Scientist: The surface to be covered on our target, a Pseudomonas NYN domain-containing protein, is mostly helical, with adjoining loops and a mix of hydrophobic and charged side chains. The binder is a nanobody.

Target: MRTAFFVDGYNLFYGLLAGTPYKWLNLKGLLAHVAHIENPQSSIISVDYFTSKLEEKETDVHIAISMYRTATKQAALEVHDRIEQLALASSDTDMTPALKAIREDFPDITIGVILPHRAELNCPSPGSLKEHSHWMRRVISAEELQSHQFPERVPTRKTPAIKPDYW

Starting nanobody: QVQLVESGGRLVQTGGSLRLSCAASGDTFSIVLSGWFRQAPGKEREFVAAIIRRIDSTYYADSVAGRFTISRDNAKNTVALQMNSLKPEDTAIYYCAALTRGRGRRGFDYWGQGTQVTVSS

The two are predicted to dock like this:
Amino acid sequence: MRTAFFVDGYNLFYGLLAGTPYKWLNLKGLLAHVAHIENPQSSIISVDYFTSKLEEKETDVHIAISMYRTATKQAALEVHDRIEQLALASSDTDMTPALKAIREDFPDITIGVILPHRAELNCPSPGSLKEHSHWMRRVISAEELQSHQFPERVPTRKTPAIKPDYW
Amino acid sequence: QVQLVESGGRLVQTGGSLRLSCAASGDTFSIVLSGWFRQAPGKEREFVAAIIRRIDSTYYADSVAGRFTISRDNAKNTVALQMNSLKPEDTAIYYCAALTRGRGRRGFDYWGQGTQVTVSS
């Protein structure tokens, strides 16, 4: 399934990464891994990353509009070029109206939700996001985070003194 | 259970303008996407423009971008295509199309009968 990812950056950072040694994350690699486990037919077409650092109130509106526009645009494409799956990386229940609208208007599109929750924290799964998705990943393990870190040793000089050590 | 009726197709000169209209009737609240397609003789039907009902977002084929404008009139259940800077290659039968809720698998599921647009040199 040709997949577009929509990532709530603020929600992901504070749900998975803050206070951990795993901030050097290969996000695309992690998302591909999770989507393949939950839906083995998944292939990554795009990853749209939405940061809340600039406009926290407007981030969920931007994600919602982007997801709905993407879903609707597929009707104008040739069948083999269409996005078939939308995957949301967020636990924010303010996204529920967008998932509901896509399910009602485009029932042939598969909706996945990836909750940015660590396995050792017993975080509840939002029922409304689960109700309006076809699959949900409830937790991301420390092993999954560790195995999707970017390498620290690159041919070009990376400035470790600039990277926040407290991350 | 949606009927679409196009109007406004005619002969115009190169560089001219033309406005097409599509009146929708029946279960019009089920429409989630309205669009225009065209078919020239001997060619396959091709996408021209579309408008999303819920958020009024518009899409255009590259061949018409900047020259054509799609719009909606909510009060009259009509969709219009304003065509400017017309070229002979815009000569085609123009079809209004609608995608209704729950029918997105196969693309647009309701079609009008078409209106002929002819652009002369």

Colleague: The structures are modeled, so every binding effect is a prediction rather than a measurement. Numbering runs sequentially along each chain, without an antibody scheme. CDR2 lies against target Y68, R69, T72 and K73, while all three CDRs reach target D105.

Scientist: The first mutant has Y to L at position 59 in CDR2 and R to Y at position 106 in CDR3. Y59 rests against target K73, and R106 grazes target R82. Is the pair favourable or unfavourable?

Colleague: Favourable, with a large predicted gain, so it becomes the current lead. Both new residues keep those contacts, and binder I55 now meets target Y68. That hardly explains so large a gain, and neither mutation can take sole credit.

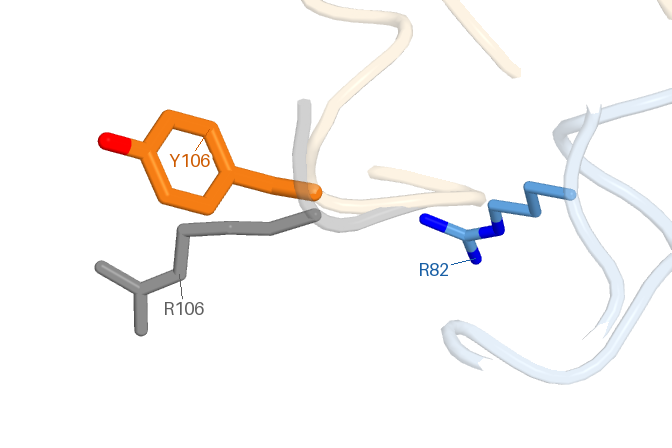
R to Y at position 106 beside target R82, with the old side chain gray, the new one orange and target residues blue. In every panel, a dashed line is a polar contact in that particular model; the discussion ignores those that don't recur across predictions.

Scientist: On that lead, take R to S at position 54 in CDR2 and L to I at position 99 in CDR3. R54 packs against and hydrogen-bonds to target Y68, and forms salt bridges with E104 and D105. L99 brushes target A75 and F106. The consequence?

Colleague: Decline, predicted to be steep. No reliable pose emerges. Losing the salt bridges is a plausible cause, though two residues change together.

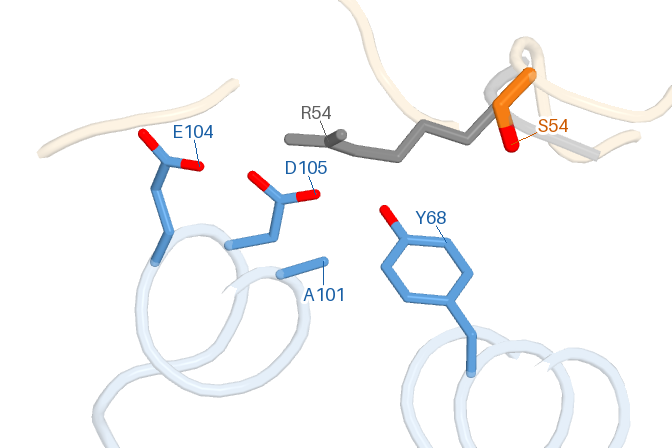
R to S at position 54, overlaid on the earlier pose, with target Y68, A101, E104 and D105.

Scientist: Is R to S at position 54 alone, replacing that same salt-bridging arginine, likely to gain or lose affinity?

Colleague: Likely to lose a great deal, again without a dependable pose. This mutation suffices for the damage, presumably because serine has neither the reach nor the charge to engage the acidic pair.

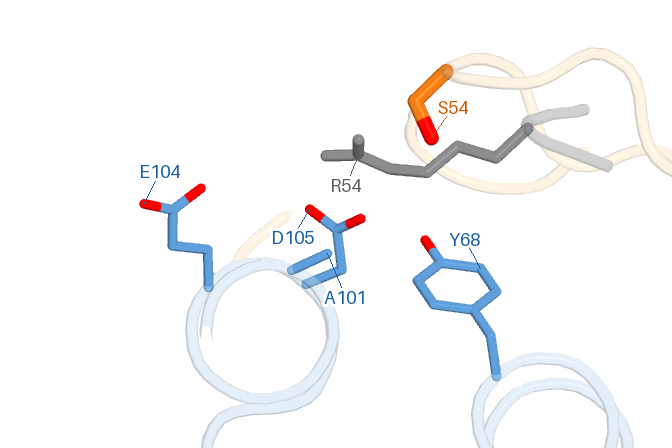
R to S at position 54, with target Y68, A101, E104 and D105.

Scientist: Consider L to H at position 33 in CDR1 with R to Y at position 105 in CDR3. L33 contacts target T72, and R105 lies against target D108. Improvement or liability?

Colleague: A serious predicted liability, with the binder's placement uncertain. Histidine may fit poorly, or target D108 may favor a positive neighbor; the effects can't be separated.

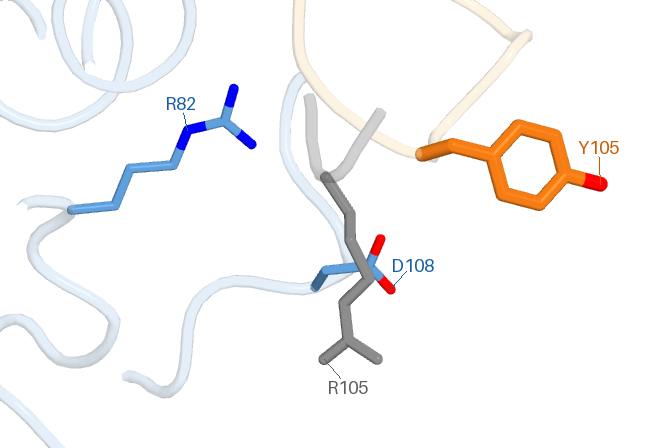
R to Y at position 105, overlaid on the earlier pose, with target R82 and D108.

Scientist: What's the verdict on V to H at position 32 in CDR1 plus R to Y at position 101 in CDR3? V32 sits against target D105 and F106. R101 touches target E104 and forms a salt bridge with D105.

Colleague: Unfavourable, with much weaker predicted binding and no trustworthy pose. Tyrosine cannot keep the salt bridge, and histidine may crowd the valine's site. Either could be responsible.

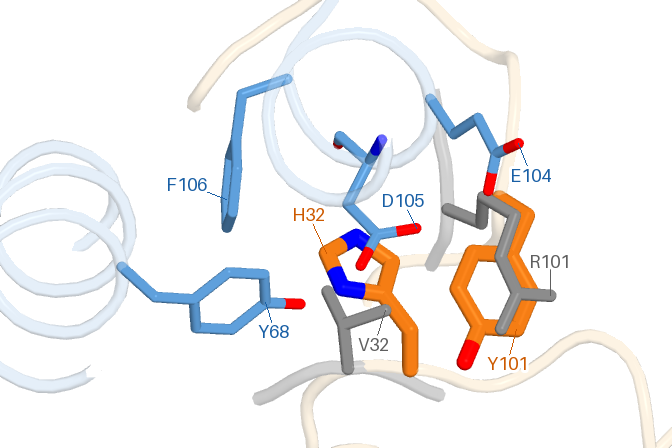
V to H at position 32 and R to Y at position 101, with target Y68, E104, D105 and F106.

Scientist: In CDR3, G102 makes a backbone-to-backbone hydrogen bond with target D105. Is G to R at position 102 favourable?

Colleague: Strongly unfavourable in the prediction, which settles on no pose. Positive charge near acids sounds attractive, but glycine permits backbone angles that this loop may need.

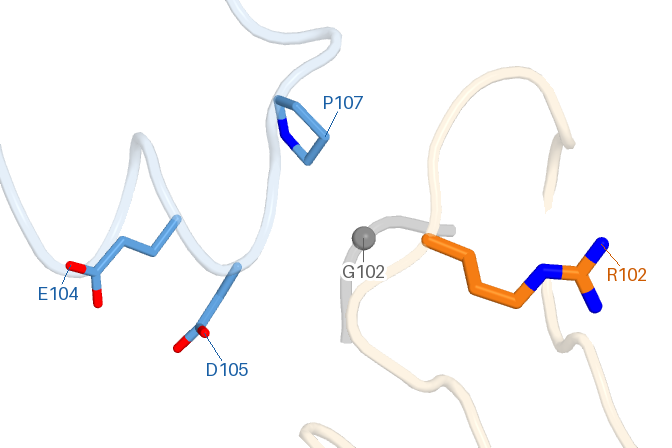
G to R at position 102, with target E104, D105 and P107.

Scientist: Give me a verdict on L to Y at position 59 with G to P at position 102. L59 leans on target K73, and G102 has that backbone bond.

Colleague: Decline, a large computed one, leaving the pose unresolved. Tyrosine is accommodated in the starting design, so I suspect proline, which restricts the backbone and lacks an amide hydrogen. The pair doesn't prove it.

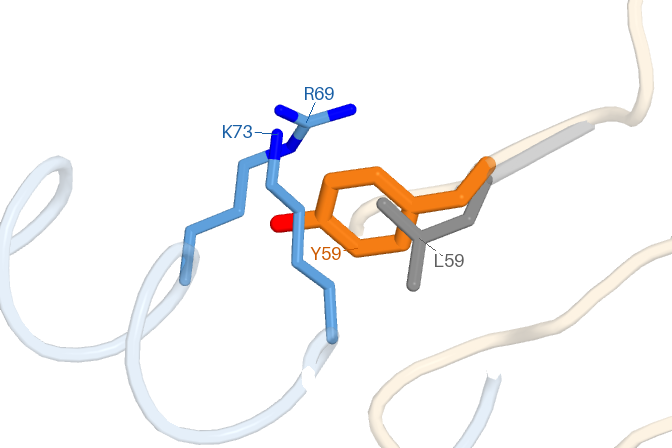
L to Y at position 59, overlaid on the earlier pose, with target R69 and K73.

Scientist: Would L to E at position 33 with S to W at position 57 gain or lose affinity? L33 touches target T72, while S57 in CDR2 hydrogen-bonds to target R69.

Colleague: It's expected to lose heavily, and no convincing complex forms. Partly burying glutamate could be costly, as could forcing tryptophan into a small polar residue's place.

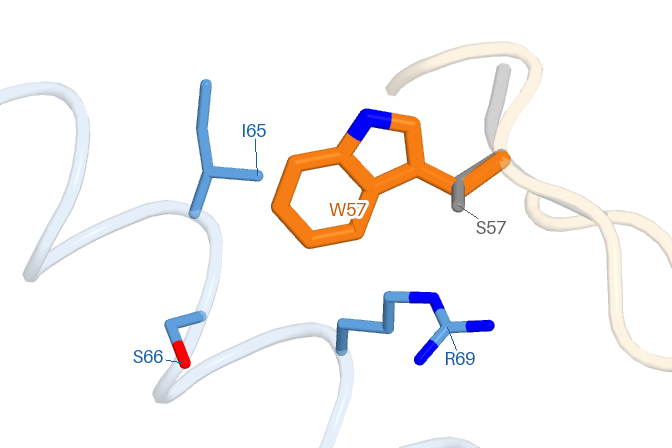
S to W at position 57, overlaid on the earlier pose, with target I65, S66 and R69.

Scientist: Does V serve at the arginine site facing target Y68, E104 and D105? Is R to V at position 54 an improvement or a liability?

Colleague: A major predicted liability, with no clear pose. Hydrophobic valine fails as polar serine does, suggesting that arginine's length and charge matter.

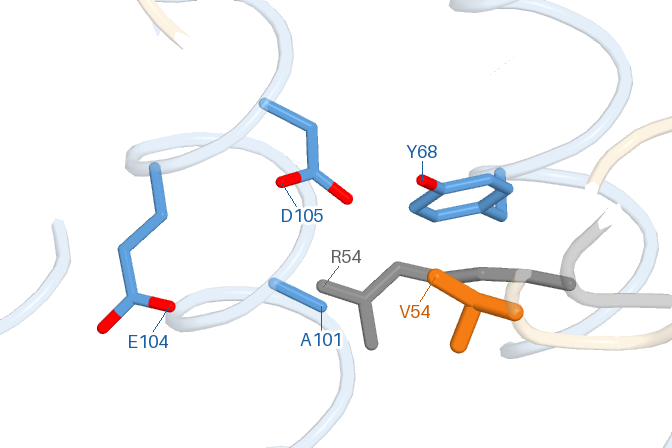
R to V at position 54, with target Y68, A101, E104 and D105.

Scientist: And the verdict on V to G at position 32 with R to S at position 54? V32 covers target D105 and F106, beside the arginine's salt bridges.

Colleague: Unfavourable: modeled binding is far weaker and the pose indeterminate. Serine at 54 does that alone, so we learn little about glycine.

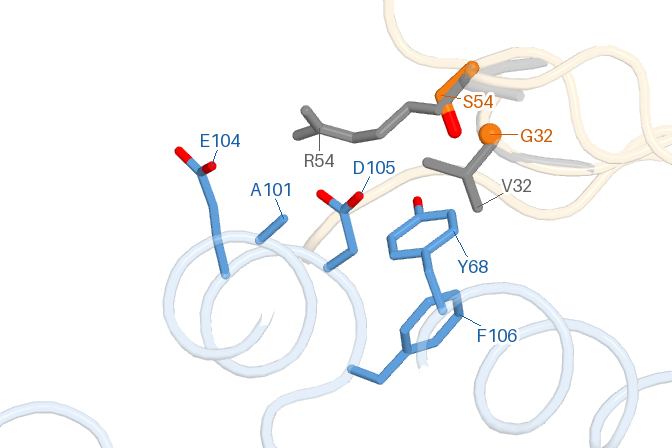
R to S at position 54 and V to G at position 32, overlaid on the earlier pose, with target Y68, A101, E104, D105 and F106.

Scientist: I52 in CDR2 nestles against target Y68, R69 and T72. Is I to H at position 52 favourable or unfavourable?

Colleague: Unfavourable, with a plain predicted loss. Histidine packs against and hydrogen-bonds to Y68 but gives up the other two. Binder R54 loses its Y68 contacts and its E104 salt bridge. Binder L59 gains target T72, and binder Y106 bonds to the target backbone at A71 and A75, but these apparently don't repay the disruption.

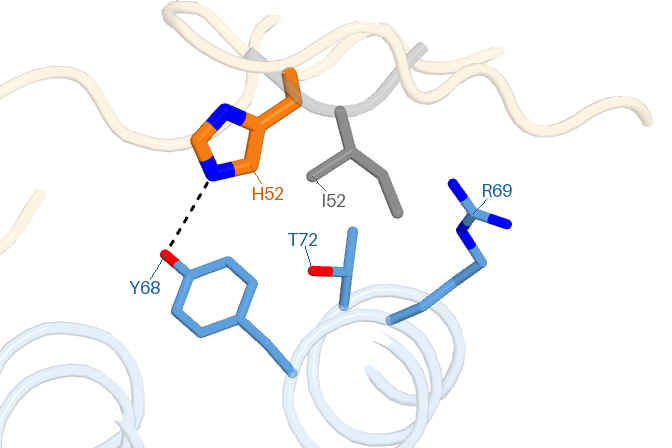
I to H at position 52, with target Y68, R69 and T72.

Scientist: A verdict on S to A at position 57 with G to R at position 102? The old residues hydrogen-bond to target R69 and D105, respectively.

Colleague: Decline, predicted to be severe, without a credible pose. Alanine removes the hydroxyl, but arginine at 102 is damaging by itself, so alanine's cost is unknown.

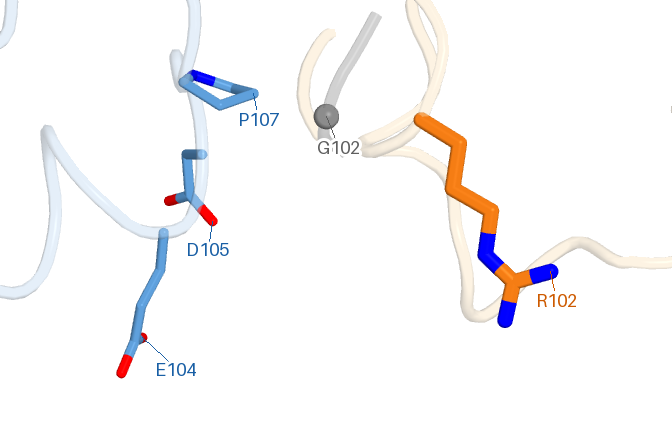
G to R at position 102, with target E104, D105 and P107.

Scientist: Is L to S at position 33, replacing the leucine against target T72, likely to gain or lose affinity?

Colleague: Likely to gain, by a clear predicted margin, and it becomes the current lead. Serine only skims T72, while binder L99 now packs against target A75. A smaller residue may let CDR3 settle closer.

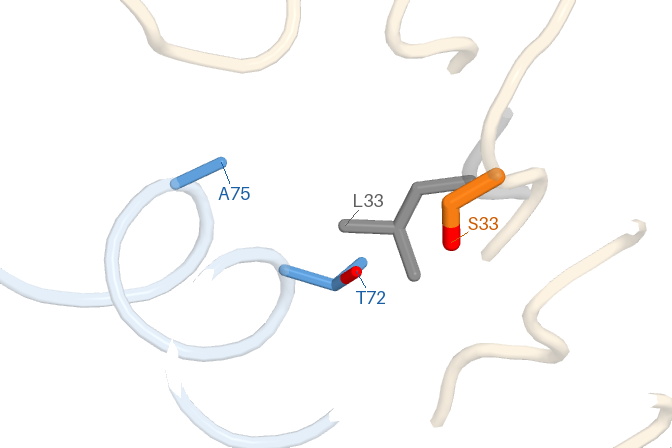
L to S at position 33, with target T72 and A75.

Scientist: From there, take S to T at position 33 and I to E at position 55. S33 skims target T72, and I55 in CDR2 covers target I65, Y68 and R69. Improvement or liability?

Colleague: A large predicted liability, with no pose to trust. Glutamate probably sacrifices hydrophobic packing despite the nearby target arginine, though threonine may contribute.

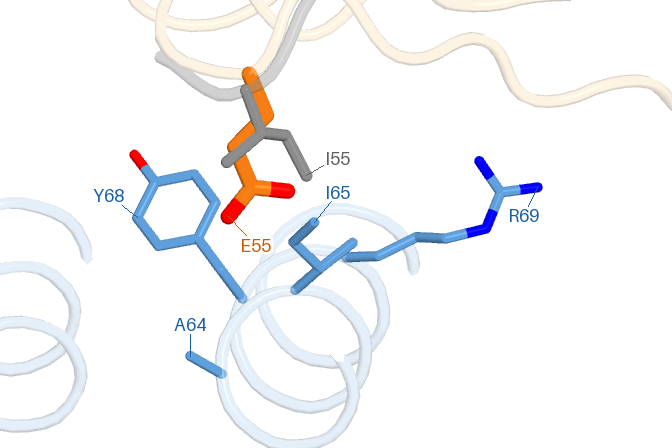
I to E at position 55, overlaid on the earlier pose, with target A64, I65, Y68 and R69.

Scientist: What's the verdict on S to T at position 34 with Y to F at position 106? S34 in CDR1 has no consistent target contact. Y106 now touches target Q74, A75, R82, D108 and I109, with a backbone hydrogen bond to R82.

Colleague: Favourable: predicted binding improves, making this the current lead. T34 still has no steady contact and binder F106 merely grazes R82, but binder R105 gains a backbone hydrogen bond to R82 and packing against D108. The loop may be resettling, though neither mutation is isolated.

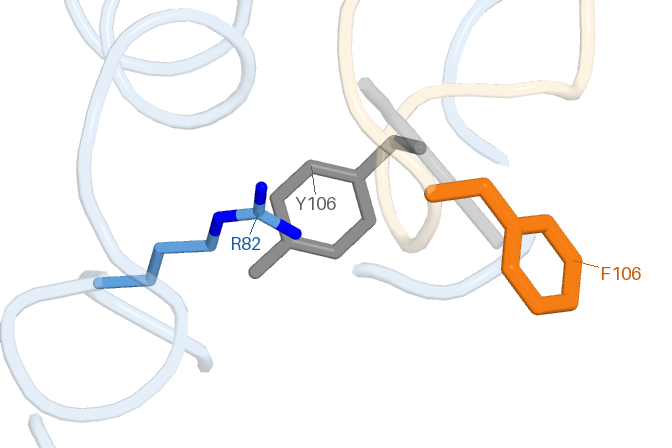
Y to F at position 106, with the old binder overlaid on the new pose beside target R82.

Scientist: Now L to Y at position 59 and F to R at position 106. L59 contacts target R69 and K73, and binder F106 grazes target R82. Favourable or unfavourable?

Colleague: Neither; the prediction looks neutral, so the current lead stays. Y59 touches target K73 and A76, and R106 finds no steady partner. Binder F37 loses target A76, and binder R101 loses target E104. Since this restores both starting residues, the early gain at these positions seems to depend on context.

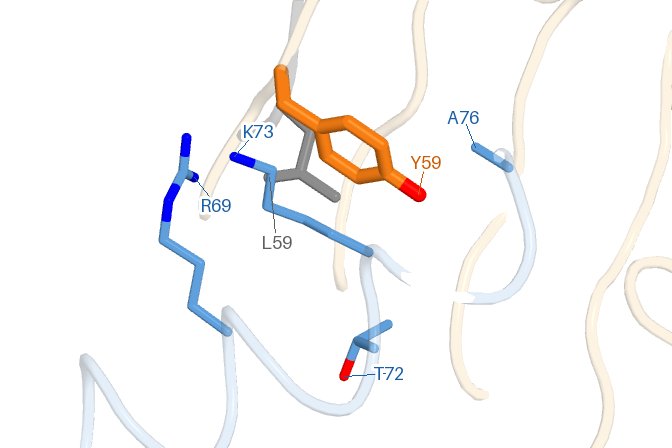
L to Y at position 59, with target R69, T72, K73 and A76.

Scientist: Which design is best overall?

Colleague: The current lead, predicted to bind far better than the start. It carries L to S at position 33, S to T at position 34, Y to L at position 59 and R to F at position 106.

Final nanobody: QVQLVESGGRLVQTGGSLRLSCAASGDTFSIVSTGWFRQAPGKEREFVAAIIRRIDSTLYADSVAGRFTISRDNAKNTVALQMNSLKPEDTAIYYCAALTRGRGRFGFDYWGQGTQVTVSS

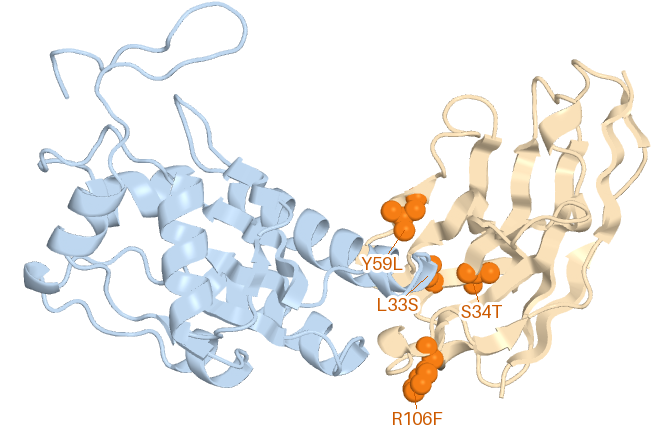
The final complex, with the target pale blue, the binder pale orange and side chains that differ from the start as orange spheres.

Scientist: So what does this target want from a binder?

Colleague: The predictions favor arginine at binder position 54 to reach target E104 and D105, glycine at 102 for the backbone contact, and isoleucine at 52 against target Y68, R69 and T72. At 33, small serine beats leucine. Single mutations support all four.

Paired mutations, less decisively, support keeping the binder's hydrophobic V32 and I55, hydrogen-bonding S57, and positive R101 and R105. Binder F37, F47, L99 and F108 cover target A75 and A76 in the model, while positions 59 and 106 allow some variety. The predictions argue against shortening R54, putting arginine or proline at 102, or trading CDR2's hydrophobic packing for polar groups, even when a new hydrogen bond is on offer.